The target is a DUF6894 family protein from an unclassified Methylobacterium.

Target sequence: MSRFFFNVYDGVSAPDDTGTELANWQDARVAAINLAGSILRDEAHRIALSDEWHIEVTDERGLTLFRFDLFSTLSPVLTGGHGRSLDPFRR

Starting minibinder sequence: SNESKKAVKEAKASLFYKLIMYKIRRRVYDNAPKKSKEELLKEVEEYLKKRYDNPDVIEAMLDEFKPYIEKVLKELQ

Folding the sequences together gives this model.
Amino acid sequence: MSRFFFNVYDGVSAPDDTGTELANWQDARVAAINLAGSILRDEAHRIALSDEWHIEVTDERGLTLFRFDLFSTLSPVLTGGHGRSLDPFRR
Amino acid sequence: SNESKKAVKEAKASLFYKLIMYKIRRRVYDNAPKKSKEELLKEVEEYLKKRYDNPDVIEAMLDEFKPYIEKVLKELQ
């Protein structure tokens, strides 16, 4: 049994200061995926399209054991954005 | 009491607790520009009462959210 810490990074979350006792790191990996899945399901309407949504699992020393990132991409058609160069023409 | 402290410790160790903490932090952050400290605390308490039955767990979670709410209000107002 070891203690693992589940840190969600979405710009507003705080670190896990309690941790969870689990048998091994493989159980911690599955738990992190399950936590991420629950957040995605329950908070789909709040999920930001951001490079900073991820979960890190650490041990008691703060060593990152693994990390899972969420990436999503909107078509420029949906954002009203234009996939133009850095020079958006002067119009 | 020792039973109260044990119940709080066990609740905080669960993944359900981590999910609920995330959901509340997200809601507080989103609502802070538009609400007072008192309104945010009341909403957090109501949210917790729908999801937890143990008043000692609810109280411990509320105590944890008070400094978070103050921090967010200072940043966003």
């Amino acid at each position: 049994m070891s203690r693992f810490f589940f840190n969600v990074y979405d710009g507003v979350s705080a670190p896990d200061d309690t941790g969870t006792e689990l048998a091994n790191w493989q159980d911690a990996r599955v738990a992190a995926i399950n936590l991420a899945g629950s957040i995605l399901r329950d908070e789909a309407h709040r999920i930001a399209l951001s490079d900073e949504w991820h979960i890190e699992v650490t041990d008691e020393r703060g060593l990152t054991l693994f990390r899972f990132d969420l990436f999503s991409t909107l078509s420029p058609v949906l954002t009203g954005g234009h996939g133009r160069s850095l020079d958006p023409f002067r119009r | 009491s020792n039973e109260s402290k044990k119940a709080v410790k066990e609740a905080k160790a669960s993944l359900f607790y981590k999910l609920i903490m995330y959901k509340i932090r997200r809601r507080v952050y989103d609502n802070a520009p538009k609400k007072s400290k008192e309104e945010l605390l009341k909403e957090v308490e109501e949210y917790l009462k729908k999801r937890y039955d143990n008043p000692d767990v609810i109280e411990a979670m509320l105590d944890e959210f008070k400094p978070y709410i103050e921090k967010v209000l200072k940043e966003l107002q």

All structures and binding changes described here are computed predictions, not laboratory measurements.

## Trial 1: R25K

The predicted effect of R25K on binding is neutral, so the starting design remains the parent sequence, the one each new mutation is made in. R25, on the binder's second helix, only grazes target S13 and A14, and lysine still brushes A14. Such light contact seems to tolerate either positive side chain.

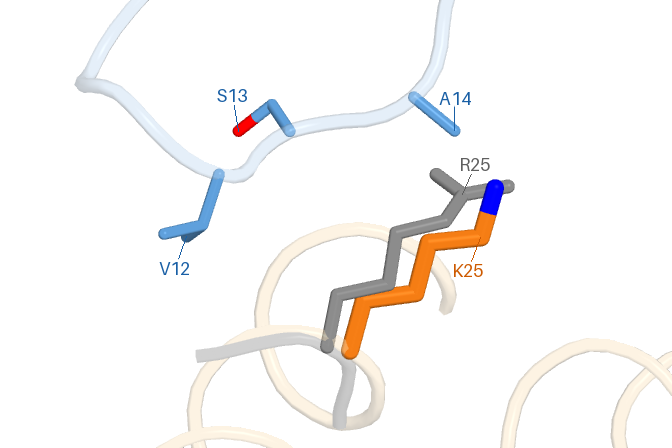
R25K, with the old side chain in gray, the new one in orange, and target V12, S13 and A14 in blue. The close-ups each come from a single predicted structure, whose polar contacts are dashed; some don't hold up in repeat predictions, and the text doesn't count them.

## Trial 2: L15F

All told, the L15F variant is predicted to bind much more weakly. The leucine, on helix 2, rests against target F6 and A31, whereas the phenylalanine variant cannot be placed reliably on the target. This hydrophobic patch probably lacks room for a larger, rigid ring.

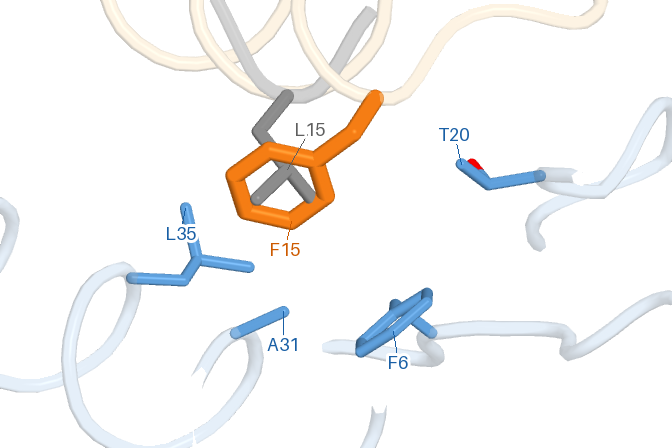
L15F beside target F6, T20, A31 and L35.

## Trial 3: Y22E

With Y22E introduced, predicted affinity falls sharply. The helix 2 tyrosine lies against target V8, D10 and I39 and hydrogen bonds to D10; with glutamate, no dependable binding mode emerges. The mutation likely both uncovers hydrophobic surface and brings a negative charge up to an aspartate.

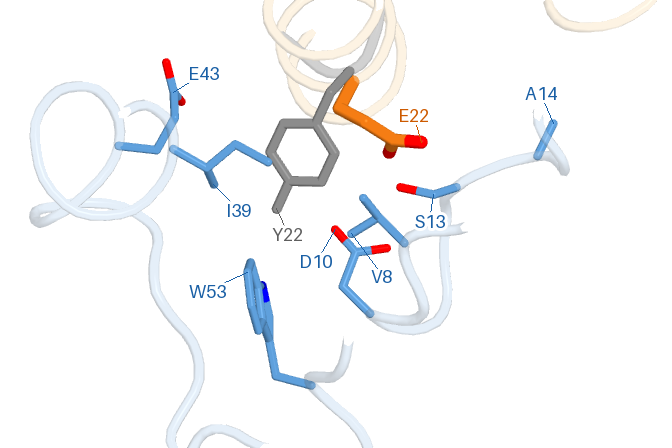
Y22E overlaid on the parent's pose, near target residues including V8, D10 and I39.

## Trial 4: M21R

M21R makes predicted binding stronger and becomes part of the parent sequence. The methionine on helix 2 has no lasting contact with the target, but arginine hydrogen bonds to the backbone of target P15. A long side chain tipped with hydrogen bond donors plausibly suits this exposed loop. Elsewhere, binder L15 gains contact with target T20, while binder K23 stops packing against target D42.

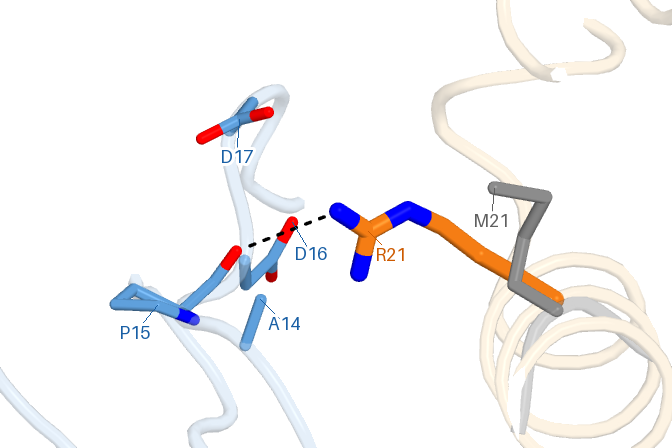
M21R alongside target A14, P15, D16 and D17.

## Trial 5: N31D

If N31D is made, binding is expected to be far poorer. N31, on helix 2, makes no consistent contact with the target, yet the variant has no trustworthy docked position. The contacts do not explain this result.

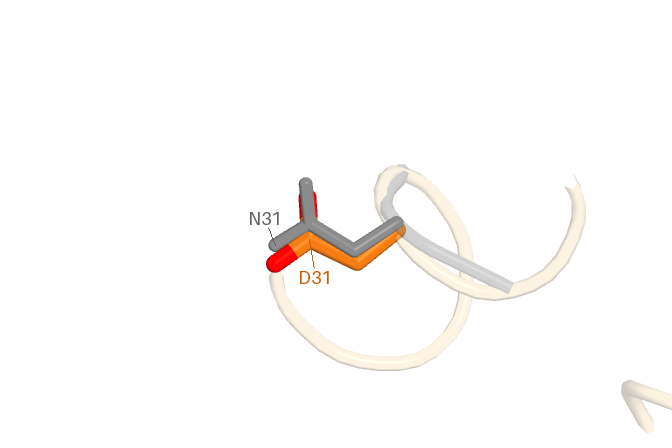
N31D overlaid on the parent's pose, with no target residue near enough to draw.

## Trial 6: R26Q

The computed effect of R26Q on binding is negative. The helix 2 arginine forms a salt bridge with target D10. Glutamine hydrogen bonds to D10 and leans on target R46, but these neutral contacts apparently cannot replace the charge pair.

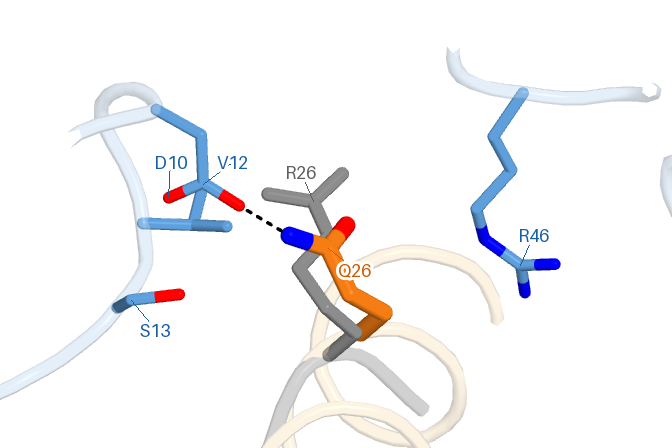
R26Q with target D10, V12, S13 and R46.

## Trial 7: Y29I

Overall, the Y29I variant is modelled to bind more weakly. Both side chains reach from helix 2 to target V12, so a flat ring may simply fit there better than a branched chain. Other contacts shift too: binder K18 and K23 gain interactions, while binder L15 loses target T20.

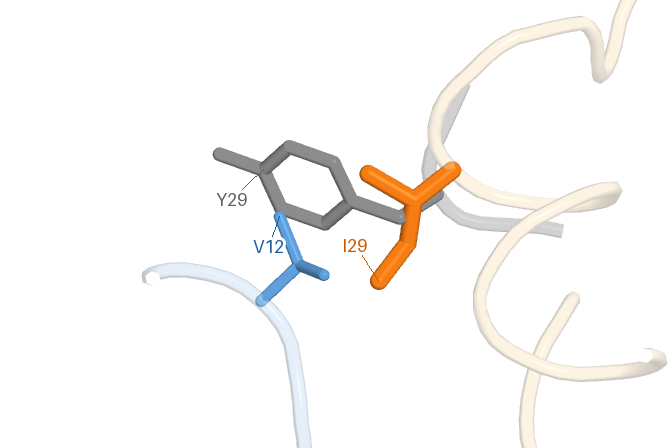
Y29I next to target V12.

## Trial 8: Y29F

With Y29F in place, predicted affinity holds about steady, and the parent sequence keeps its tyrosine. Phenylalanine preserves the contact with target V12. Set beside the isoleucine result, this suggests that the aromatic ring matters and the hydroxyl is dispensable.

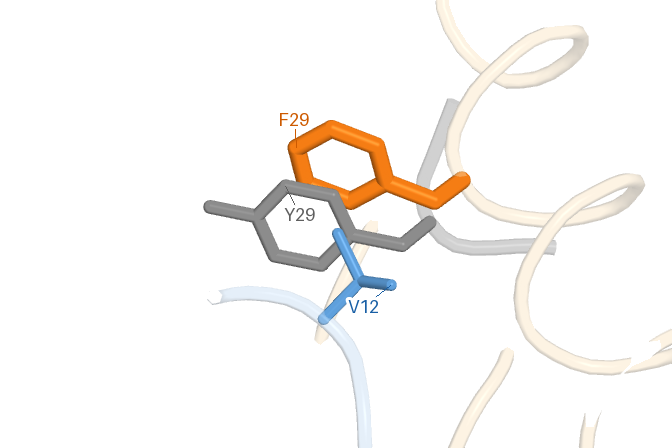
Y29F next to target V12.

## Trial 9: K18R

K18R makes modelled binding much weaker. This helix 2 lysine nestles against target F6, D16 and L35, forms a salt bridge with D16, and hydrogen bonds to T20 and the backbone of G19. Arginine keeps the charge but leaves the binder's placement uncertain. Its broad tip probably cannot fit a site arranged around lysine's compact amino group.

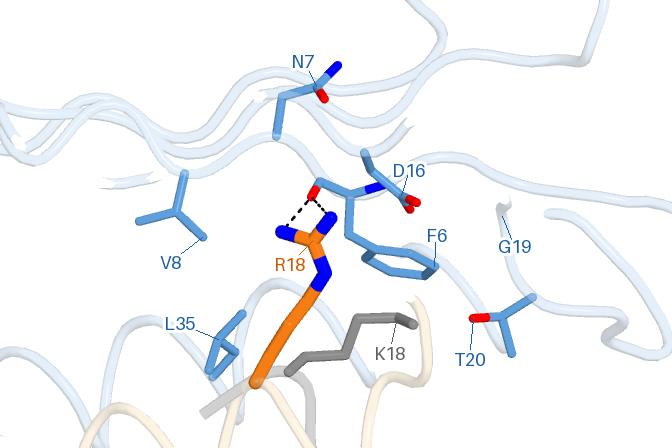
K18R among target residues including F6, D16, G19, T20 and L35.

## Trial 10: K23N

If K23N is made, binding is predicted to be much poorer. K23, on helix 2, forms a salt bridge with target D42 and lies against target E43. Of these, asparagine retains only a hydrogen bond to D42. The two acidic residues seem to call for a longer, positively charged partner.

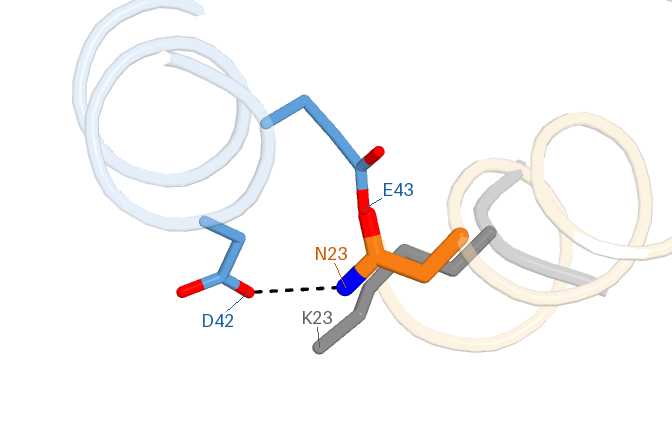
K23N facing target D42 and E43.

## Trial 11: A13S

The predicted effect of A13S on binding is strongly positive, and it joins M21R in the parent sequence. This helix 1 residue hydrogen bonds to target T20 through its backbone both before and after the mutation. Binder K23 regains its packing against target D42, but the serine hydroxyl has no evident target partner, so the contacts leave the size of the gain unexplained.

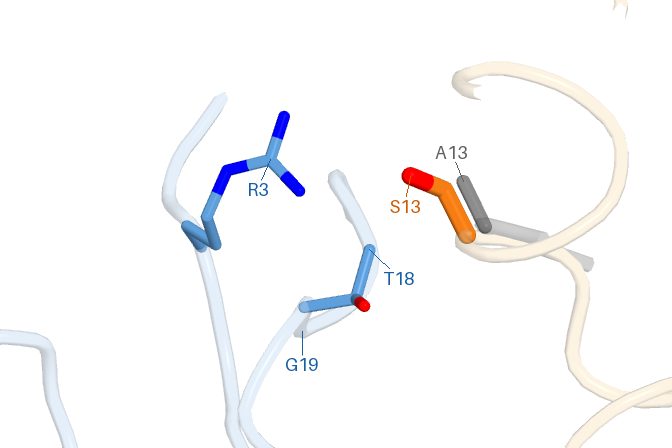
A13S near target R3, T18 and G19.

## Trial 12: D30E

All told, the D30E variant is expected to bind far more weakly. Either acid at this helix 2 position forms a salt bridge with target R46. Elsewhere, new polar contacts appear, but binder L15 loses target T20 and binder L19 loses target L35. The extra methylene may nudge the helix out of its preferred seating.

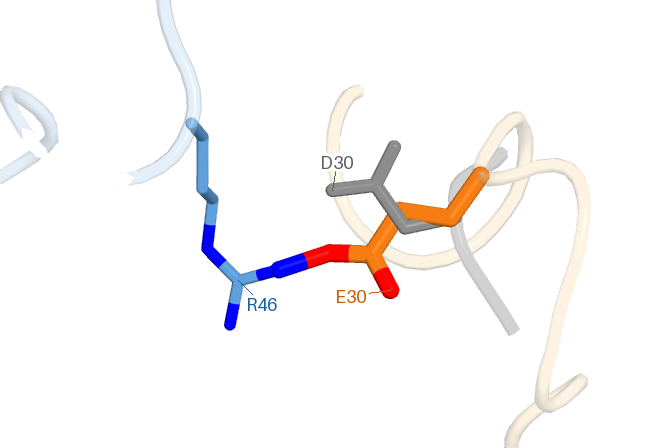
D30E opposite target R46.

## Trial 13: Y29I with S13 present

With Y29I introduced into the updated parent sequence, computed affinity drops steeply. Isoleucine again touches target V12, and binder R21 and K23 gain salt bridges to target D17 and E43, respectively. However, the same two leucine contacts vanish as with D30E. Extra charge pairs do not appear to compensate for the lost ring and packing.

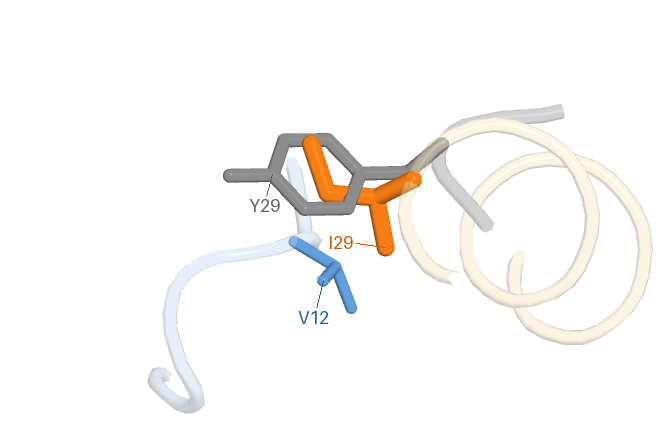
Y29I and target V12.

## Trial 14: Y47M

Y47M makes predicted binding weaker. Neither residue at this helix 3 position stays in touch with the target, though the salt bridge from binder R27 to target E43 disappears. The tyrosine might help support helix 2, but the contacts offer no direct explanation.

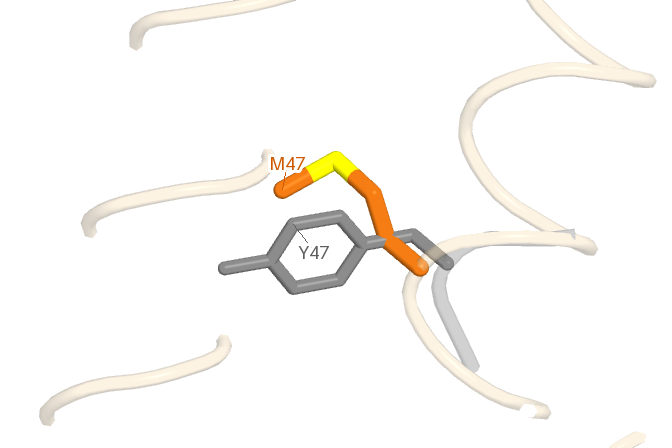
Y47M, with no target residue close enough to show.

## Trial 15: V72T

If V72T is made, binding is expected to be comparable, and the parent sequence keeps its valine. Neither side chain engages the target from this spot on helix 4, and their similar shapes may make the swap easy. Binder E64 is no longer close to the like-charged target D17, without apparent benefit.

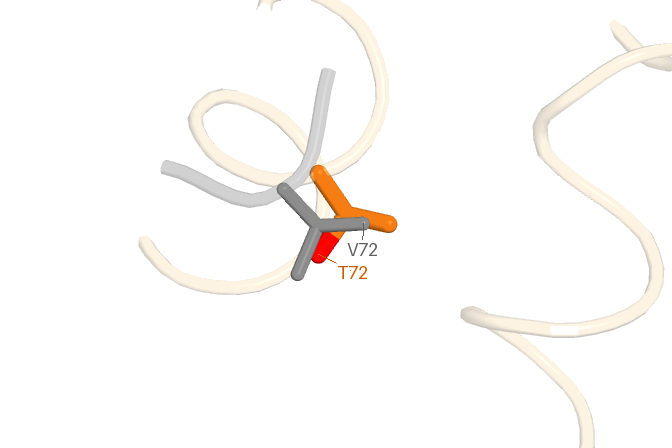
V72T, with no target residue within drawing range.

## Trial 16: R26E

The modelled effect of R26E on binding is strongly negative. Arginine pairs with target D10 and rests against target V12 and R46, while the glutamate variant yields no convincing complex. Together with R26Q, this points to charge: removing the positive charge hurts the prediction, and reversing it, which likely repels D10, hurts badly.

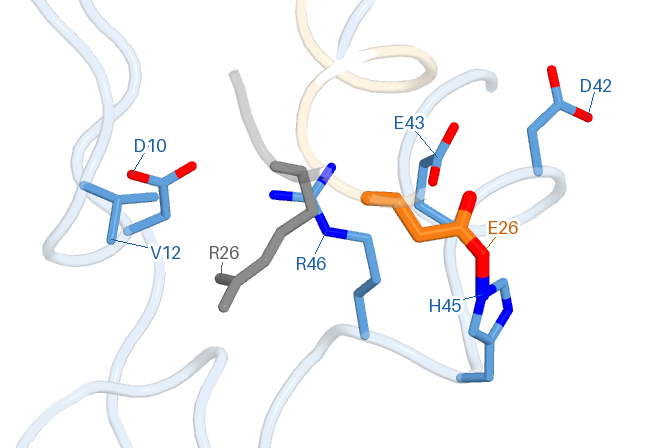
R26E amid target residues including D10, V12, E43 and R46.

## Trial 17: Y29S

On balance, the Y29S variant is predicted to bind far more weakly. Serine still reaches target V12, but binder L15 loses target F6 and T20 even as polar contacts form elsewhere. Serine offers little surface to a valine, which fits the inference that this position needs a ring.

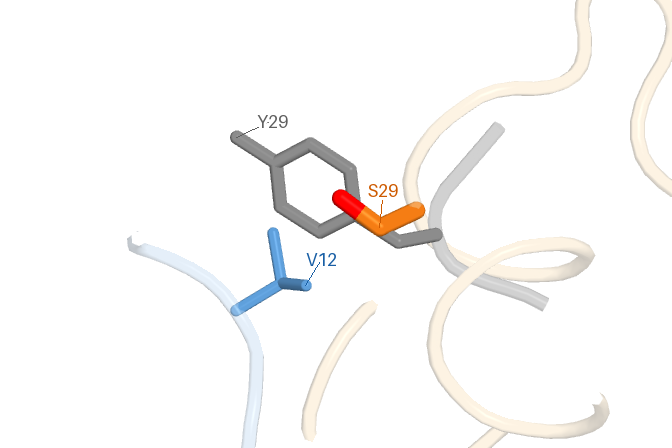
Y29S beside target V12.

## Trial 18: R27H

With R27H introduced, predicted affinity falls a long way. The helix 2 arginine forms a salt bridge with target E43 and lies against target R46 despite their shared charge. Histidine, shorter and mostly neutral, merely skims R46, and binder R21 also loses its hydrogen bond to target P15. Those losses probably outweigh any relief from repulsion.

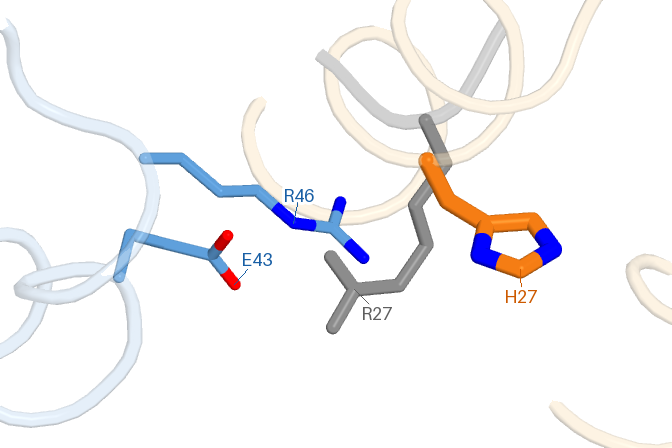
R27H with target E43 and R46.

## Trial 19: R21M

R21M makes computed binding weaker, so arginine stays. Restoring the original methionine removes the hydrogen bond to the backbone of target P15 and leaves the position without a stable partner. This mirrors trial 4 and suggests that R21 still contributes with S13 in the binder.

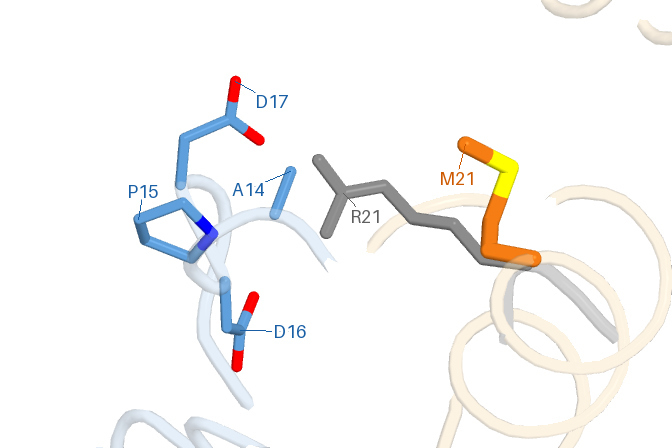
R21M alongside target A14, P15, D16 and D17.

## What the target wants from a binder

The best design carries A13S and M21R, and it is predicted to bind far more strongly than the starting design.

Final sequence: SNESKKAVKEAKSSLFYKLIRYKIRRRVYDNAPKKSKEELLKEVEEYLKKRYDNPDVIEAMLDEFKPYIEKVLKELQ

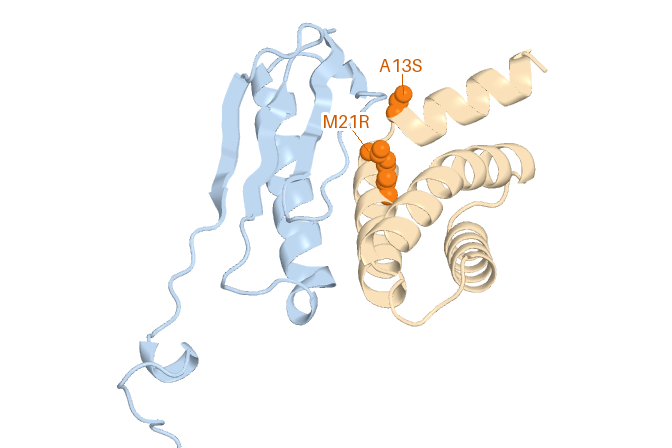
The final complex, with the target in pale blue, the binder in pale orange, and the A13S and M21R side chains as orange spheres.

The predictions favor an interface carried by binder helix 2, with closely fitted hydrophobic side chains. Binder L15 meets target F6 and A31, and binder Y22 covers target V8 and I39 while hydrogen bonding to D10. Binder position 29 does best with tyrosine or phenylalanine against target V12. Binder L19 sits on target L35, S38 and I39, although no trial tests it.

Around this core, the predictions favor complementary charges: binder K18 with target D16, binder K23 with target D42, binder R26 with target D10, binder R27 with target E43, and binder D30 with target R46. They also favor arginine at binder position 21, reaching the target's backbone, and serine at position 13, for reasons that remain unclear.

They argue against neutralizing or reversing the binder's positive charges, replacing its rings at 22 and 29 with nonaromatic side chains, and even the modest enlargements L15F, K18R and D30E. Binder N31 and Y47 are also worth keeping, despite having no steady contact with the target.